Editing a nanobody against a PemK/MazF family toxin

The surface this nanobody covers is built mainly from strands and loops, with hydrophobic side chains set among lysines, asparagines, glutamates and an arginine. It belongs to the target, a PemK/MazF family toxin from a type II toxin-antitoxin system.

Target sequence: MRIGEIILIPFPFSELNKTKVRPAVVITETKDKYKDLVVSAISSVVPKNLSEREFVIESGNMNNLRVNSIVKTDRIVTVKRNEMIAELGKLTGKELQTFKSILTEMIR

Starting nanobody: QVKLEESGGGLVQAGRSLRLSCAASEHLFSLNLIGWFRQAPGKERESVAVIVIGNGSTSYADSVKGRFTISRDNAKKTLYLQMNSLKPEDTAVYYCAAGGKRDPYYLSWGQGTQVTVSS

This is the structural model for those sequences.
């Protein structure tokens, strides 16, 4: 998996509802034999004011999202590789540059 | 909400093949995604094979790549899973699941069909 790929995962913030899934953006893989996926959450709820660590992505054929969404770049989790449900697509080149920039700024 | 009904499960010897069917209550092109999941005794449910309807792309679990093939017949509103070279490890209840266009992140599930692979 490469940075900027968009995948569908089980809902990682609620253990109570296994019927719900959500999209996420791949950051990297773990460097062990498991190659688990480090991801940022995608939300379909677009707030009135975005934080500096959020950006809009437009739904379309490249990402197969239902609606325009936001990447919550600092909502980072590691998920087991075998829990990935589907590959939906990827960020555009411009969106990928924004994603990388925010990730870089977060650690300064 | 879409209703899903699986069929085609059964007892089969290792190395043999089985085809599962999933009948949907609405046209498959009206969905966002549809796929097969399975749950073995004492294990968590895992995805097996999924079609993203918008772009037609398929995703397979690593454990089934090259052996299982997901396909669909839009006219019959039916999803298929061709399972070749079955192994005892494939023994599970197989579920069909789908996300609709309006609420694609809440999956509707079928009742499941048992597949048992004997060694």
């Amino acid at each position: 998996m490469r940075i900027g790929e968009i995948i569908l995962i089980p809902f990682p913030f609620s253990e109570l509802n296994k019927t719900k899934v959500r999209p996420a953006v791949v950051i990297t893989e773990t460097k062990d034999k498991y190659k688990d996926l480090v991801v940022s959450a995608i939300s379909s709820v677009v707030p009135k004011n975005l934080s500096e660590r959020e950006f809009v992505i437009e739904s379309g054929n490249m990402n197969n999202l239902r609606v325009n969404s936001i990447v919550k770049t600092d909502r980072i989790v590691t998920v087991k590789r075998n829990e990935m449900i589907a590959e939906l697509g990827k960020l555009t080149g411009k969106e990928l540059q924004t994603f990388k920039s925010i990730l870089t700024e977060m650690i300064r | 909400q879409v209703k899903l009904e699986e069929s085609g499960g059964g007892l089969v010897q290792a190395g043999r093949s089985l085809r599962l069917s999933c009948a949907a209550s609405e046209h498959l092109f009206s969905l966002n995604l549809i796929g097969w999941f399975r749950q073995a005794p004492g294990k968590e449910r895992e995805s097996v094979a999924v079609i993203v309807i918008g772009n037609g792309s398929t995703s397979y679990a690593d454990s089934v790549k090259g052996r299982f093939t997901i396909s669909r017949d839009n006219a019959k509103k039916t999803l298929y899973l061709q399972m070749n070279s079955l192994k005892p490890e494939d023994t599970a209840v197989y579920y069909c699941a789908a996300g609709g266009k309006r609420d694609p992140y809440y999956l509707s599930w079928g009742q499941g069909t048992q597949v048992t692979v004997s060694s």

Residues are numbered sequentially along each chain, not by an antibody scheme. At the start, the binder's CDR3 loop pairs backbone to backbone with target Thr19 and Val21, its CDR2 rests on target Asn64, Ala86 and Leu88, and its framework covers target Ile85.

Every structure and every effect described here is computed, not measured. Each step edits the incumbent, the best binder so far.

1. Do Leu28 to Phe, Asn32 to Arg and Val52 to Leu tighten or loosen binding? Neither; predicted binding is about the same, and the starting design stays. Arg32 hydrogen-bonds to the backbone of target Asn64 and leans on target Arg66, while Leu52 keeps target Leu88 but loses Asn64. Phe28 makes no lasting contact.

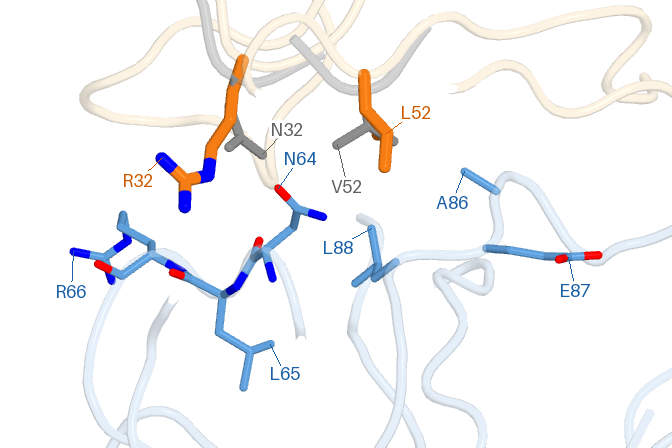
Val52 to Leu and Asn32 to Arg, with old side chains gray, new ones orange, and target residues including Asn64, Arg66 and Leu88 blue. In every panel, a dashed line is a polar contact in that particular model; the text follows the consensus of the predictions, so the two can differ.

2. True or false: Asn32 to Arg with Gly99 to Ile weakens binding? False; predicted binding is stronger, and both edits enter the incumbent. Where Asn32 only grazed target Asn64, the longer arginine bonds to its backbone and reaches target Arg66. Ile99 brushes target Leu8 and Val21. Binder Glu44 and Asp103 gain salt bridges to target Lys80 and Lys18, respectively. Neither edit can take sole credit.

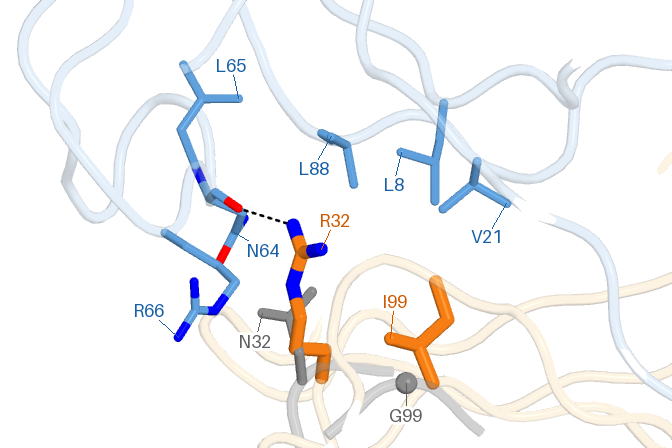
Asn32 to Arg and Gly99 to Ile, with target Leu8, Val21, Asn64 and Arg66.

3. Is binding diminished by Leu107 to Tyr and Ser108 to Gly? Yes, greatly in the prediction. Tyr107 keeps the backbone bond to target Thr19 and adds packing there and on target Val21. However, Gly108 loses a light touch on target Asn17 and Lys18, and binder Trp109 loses its backbone pairing with Asn17. The bulkier ring or flexible glycine may unsettle this stretch.

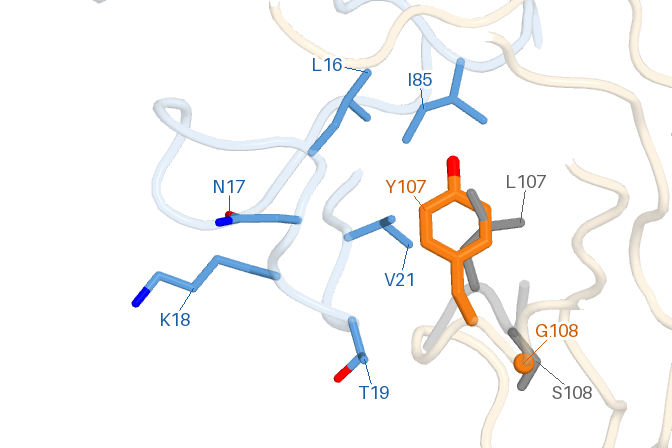
Leu107 to Tyr and Ser108 to Gly, with target Asn17, Lys18, Thr19, Val21 and Ile85.

4. With Arg32 to Glu, Val50 to Asp and Ser108 to Asp, is binding tighter or looser? Far looser, as modelled. Glu32 gives up the bond to target Asn64, plausibly because a carboxylate cannot donate a hydrogen bond. Asp50 presses a charge against nonpolar target Ala86, while Asp108 stays at the fringe.

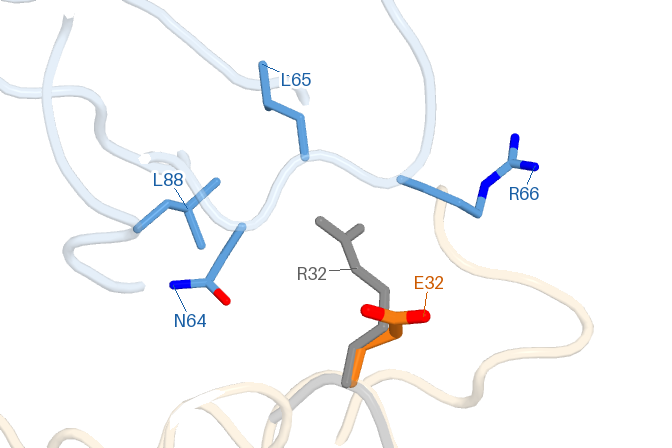
Arg32 to Glu, with target Asn64 and Arg66.

5. Is it true that Val50 to Glu and Tyr105 to Val make a weaker binder? It is; predicted binding falls. Glu50 also puts an acid against target Ala86, which may carry a desolvation cost. Val105 preserves the backbone pairing with target Val21 but loses tyrosine's hydrogen bond to target Arg66.

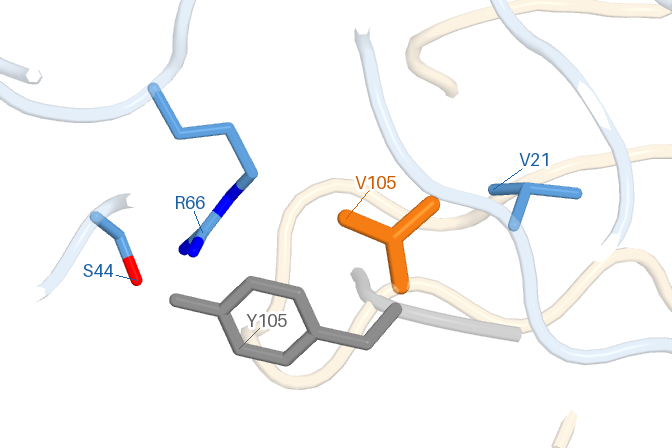
Tyr105 to Val, with target Val21, Ser44 and Arg66.

6. Do Asn55 to Asp and Asp103 to Leu diminish binding? Yes, the computed loss is large. Asp55 gains a hydrogen bond to target Asn64, but uncharged Leu103 cannot keep the salt bridge to target Lys18. Binder Pro104 comes off target Arg66 and Trp109 unpairs from target Asn17, suggesting a wider disturbance of CDR3.

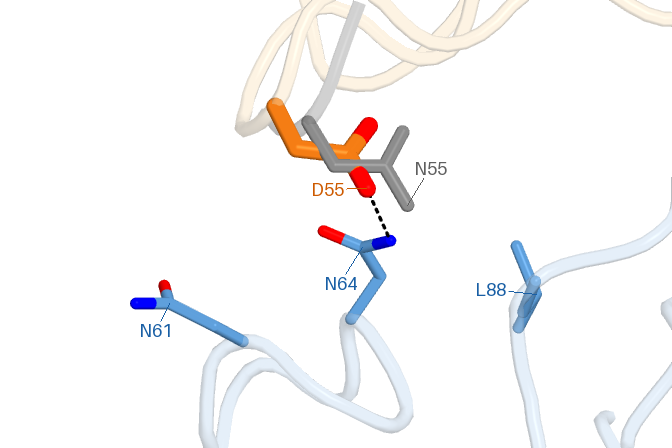
Asn55 to Asp, with target Asn61, Asn64 and Leu88.

7. Do Gly54 to Thr, Asn55 to Arg and Tyr105 to Phe give a tighter or looser hold? Neither, by prediction, so the incumbent stands. Thr54 hydrogen-bonds to target Asn64, and Arg55 to the backbone of target Glu87. Phe105, lacking a hydroxyl, drops the bond to target Arg66. These changes may cancel, or each may matter little.

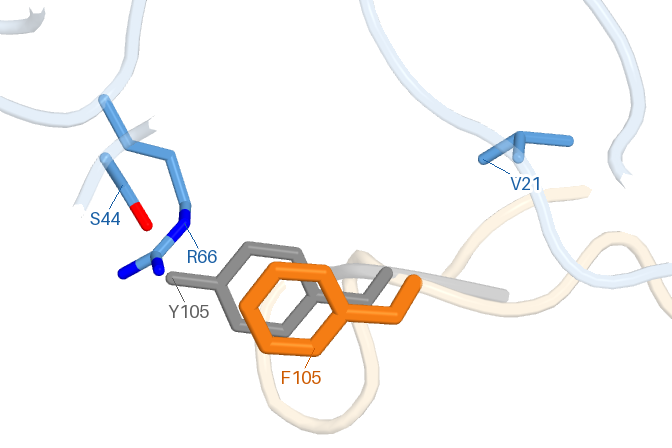
Tyr105 to Phe, with target Val21, Ser44 and Arg66.

8. True or false: Arg32 to Tyr with Val52 to Thr weakens binding? False; predicted binding barely shifts. Tyr32 reproduces arginine's contacts with target Asn64 and Arg66, and Thr52, shaped like valine, still meets Asn64. The salt bridge from binder Asp103 to target Lys18 disappears without evident cost.

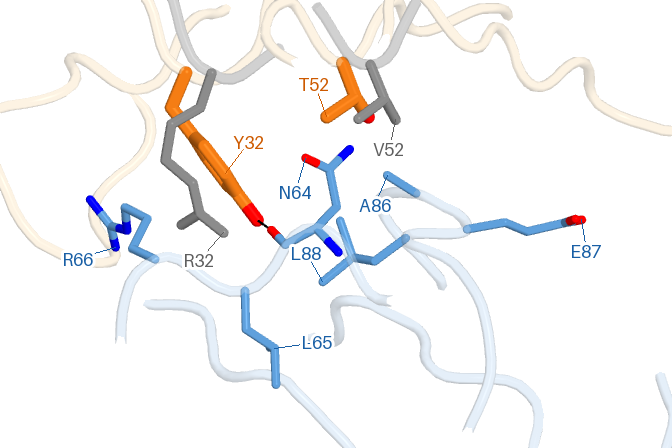
Arg32 to Tyr and Val52 to Thr, with target Asn64, Arg66 and Leu88.

9. Is binding diminished with Arg32 to Tyr and Tyr106 to Leu? No, it is predicted to stay about level. Tyr32 again stands in for arginine. Leu106 lies against target Lys18 and Lys20 as the ring did, perhaps because either can cover the lysines' hydrocarbon stems.

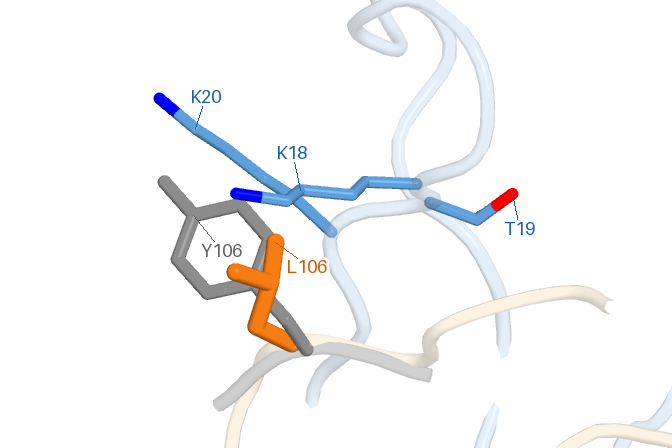
Tyr106 to Leu, with target Lys18, Thr19 and Lys20.

10. Do Leu28 to Phe, Val52 to Leu and Gly100 to Asp tighten or loosen binding? They tighten it in the prediction, and all three join the incumbent. The longer Leu52 keeps target Asn64 and adds hydrophobic contact with target Leu88. Phe28 and Asp100 have no stable partner on the target. Leu52 is a plausible contributor, but it and Phe28 also appear in step 1 without a gain, so Asp100 or the altered background may matter.

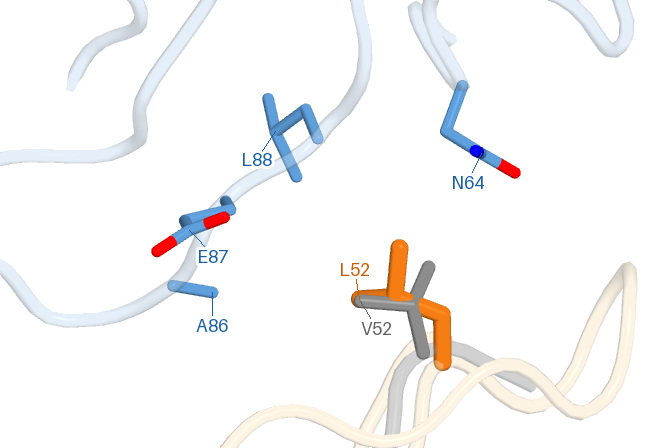
Val52 to Leu, with target Asn64, Ala86 and Leu88.

11. Is it true that Pro104 to Leu and Tyr105 to Phe weaken the binder? True, its predicted binding drops. Both positions keep their partners, target Arg66 and Val21, although binder Arg32 slips off Arg66. Since Phe105 is tolerated in step 7, losing proline's rigidity is the likelier cause.

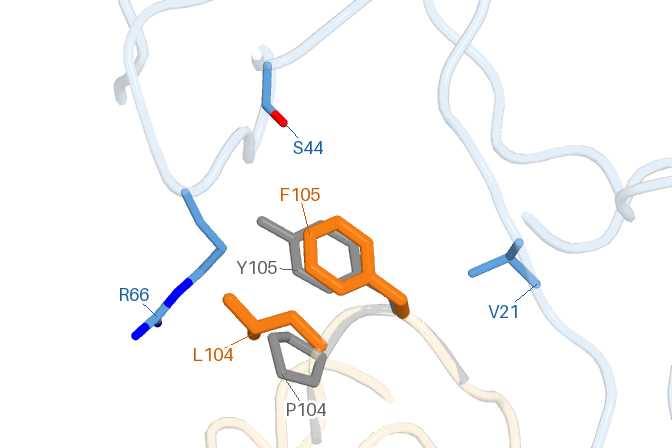
Pro104 to Leu and Tyr105 to Phe, with target Val21 and Arg66.

12. Do Phe28 to Leu and Arg32 to Tyr diminish binding? No, modelled binding is much the same, and the incumbent remains. Position 28 has no lasting contact either way. This time Tyr32 loses the contacts with target Asn64 and Arg66, which suggests they are dispensable here.

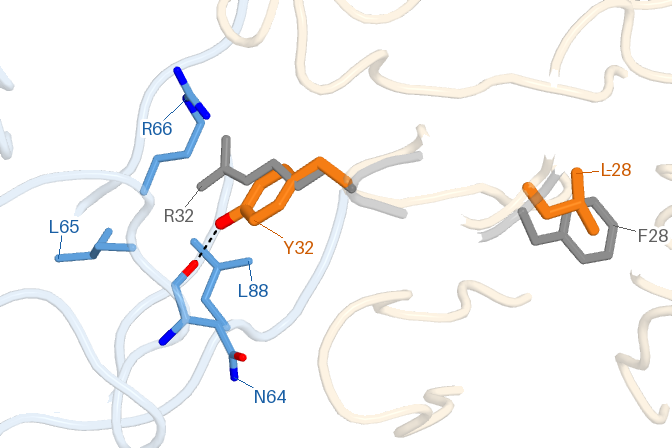
Arg32 to Tyr and Phe28 to Leu, with target Asn64 and Arg66.

13. After Asp103 to Asn, Pro104 to Ile and Tyr106 to Ile, is binding tighter or looser? Looser, as computed. Neutral Asn103 loses the salt bridge to target Lys18, while Ile104 still meets target Arg66 and Ile106 still covers target Lys18 and Lys20. Lost charge or altered loop shape could be responsible.

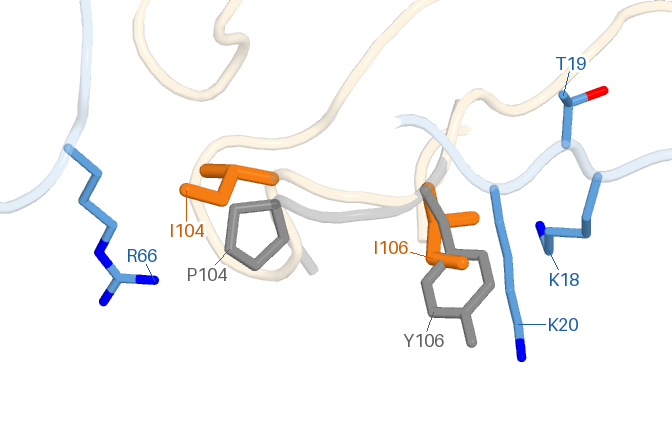
Tyr106 to Ile and Pro104 to Ile, with target Lys18, Lys20 and Arg66.

14. True or false: Asp103 to Glu, Tyr106 to Trp and Leu107 to Met weaken binding? True, according to the prediction. Glu103 keeps the charge yet misses target Lys18, so side-chain length may matter. Trp106 spreads onto target Glu15 and Thr19, and Met107 retains leucine's contacts.

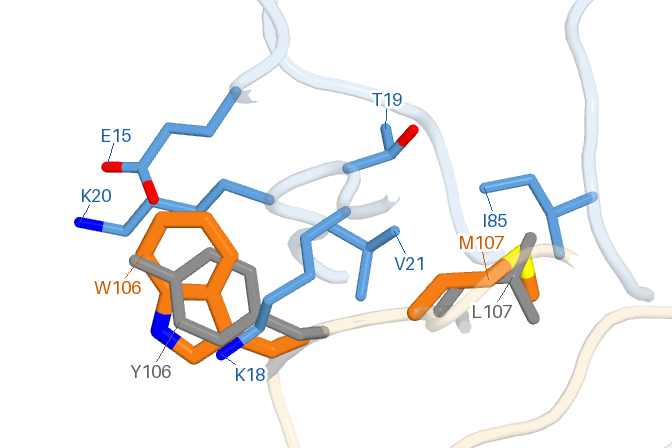
Tyr106 to Trp and Leu107 to Met, with target Glu15, Lys18, Thr19, Lys20 and Ile85.

15. Is binding diminished by Phe29 to Ser, Arg32 to Phe and Asp100 to Leu? No, it is expected to roughly match the incumbent, which stays. Phe32 trades target Asn64 and Arg66 for hydrophobic target Leu88. Positions 29 and 100 hold no steady contact before or after, and binder Asp103 again loses its salt bridge.

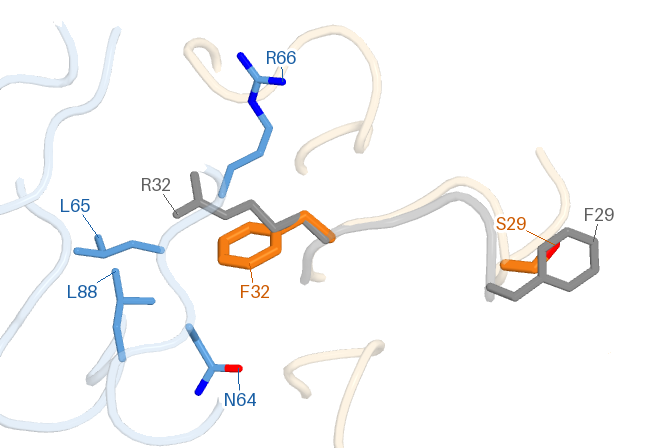
Arg32 to Phe and Phe29 to Ser, with target Asn64, Arg66 and Leu88.

16. Do Arg32 to Pro, Asp103 to Gly and Leu107 to Met tighten or loosen the hold? The predicted hold is far looser. Pro32 loses the bond to target Asn64, Gly103 loses target Lys18, and Met107 shifts from target Ile85 onto Thr19 and Val21. Binder Trp109 unpairs from target Asn17. The new proline and glycine may reshape their loops.

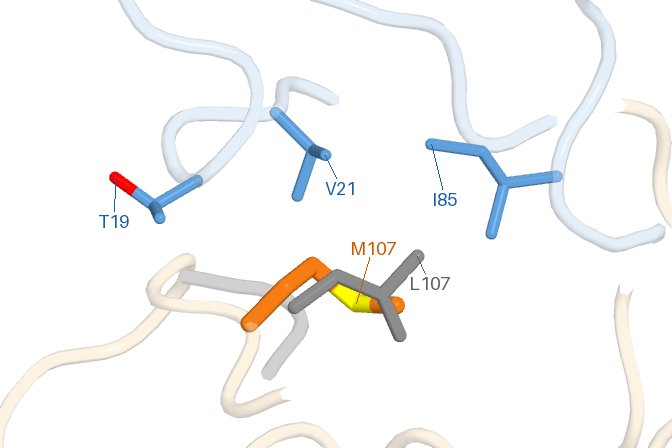
Leu107 to Met, with target Thr19, Val21 and Ile85.

17. Is it true that Val50 to Trp, Tyr106 to Glu and Ser108 to Gln make a weaker binder? Yes, much weaker as modelled. Glu106 takes over the salt bridge to target Lys18 from binder Asp103 but sits near target Glu15, which may repel it. Bulky Trp50 presses on target Ile85, Gln108 makes no lasting contact, and binder Trp109 again loses its pairing with target Asn17.

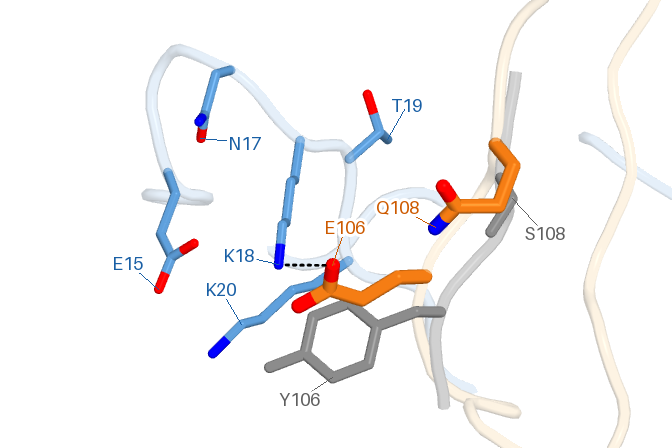
Tyr106 to Glu and Ser108 to Gln, with target Glu15, Asn17, Lys18 and Lys20.

The best design is the incumbent from step 10, carrying Leu28 to Phe, Asn32 to Arg, Val52 to Leu, Gly99 to Ile and Gly100 to Asp. It is predicted to bind far better than the start, with moderate confidence in the modelled interface.

Final nanobody: QVKLEESGGGLVQAGRSLRLSCAASEHFFSLRLIGWFRQAPGKERESVAVILIGNGSTSYADSVKGRFTISRDNAKKTLYLQMNSLKPEDTAVYYCAAIDKRDPYYLSWGQGTQVTVSS

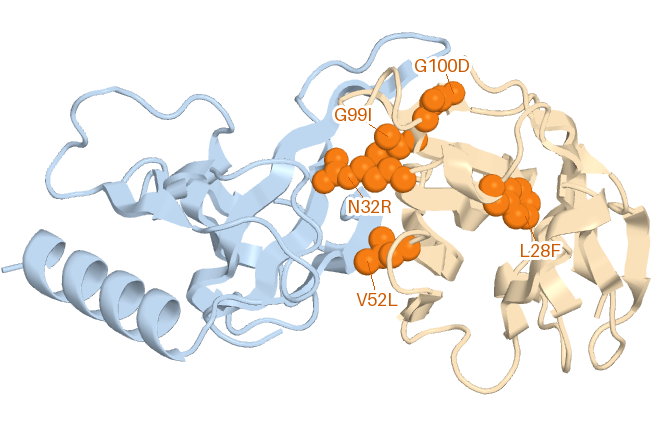
The final complex, with the target pale blue, the binder pale orange and side chains that differ from the start as orange spheres.

The predictions favor a binder whose backbone at 105, 107 and 109 pairs with target Val21, Thr19 and Asn17. Most of the large losses coincide with a broken Asn17 pairing. They also favor keeping the short acid Asp103, rigid Pro104 and small polar Ser108: every step replacing one fares worse, though always alongside other edits. Asp103 may do more than form its salt bridge, which sometimes vanishes harmlessly.

Around this strand, the favored binder sets hydrophobic Phe37 and Leu107 on target Ile85, Leu52 on target Leu88, and acidic Glu44 by target Lys80. Its position 32 accepts Arg, Tyr or Phe, 105 accepts Tyr or Phe, and 106 accepts Tyr or Leu. On the evidence of combined edits, the predictions discourage Glu or Pro at 32, acids or Trp at 50, and an acid at 106 beside target Glu15.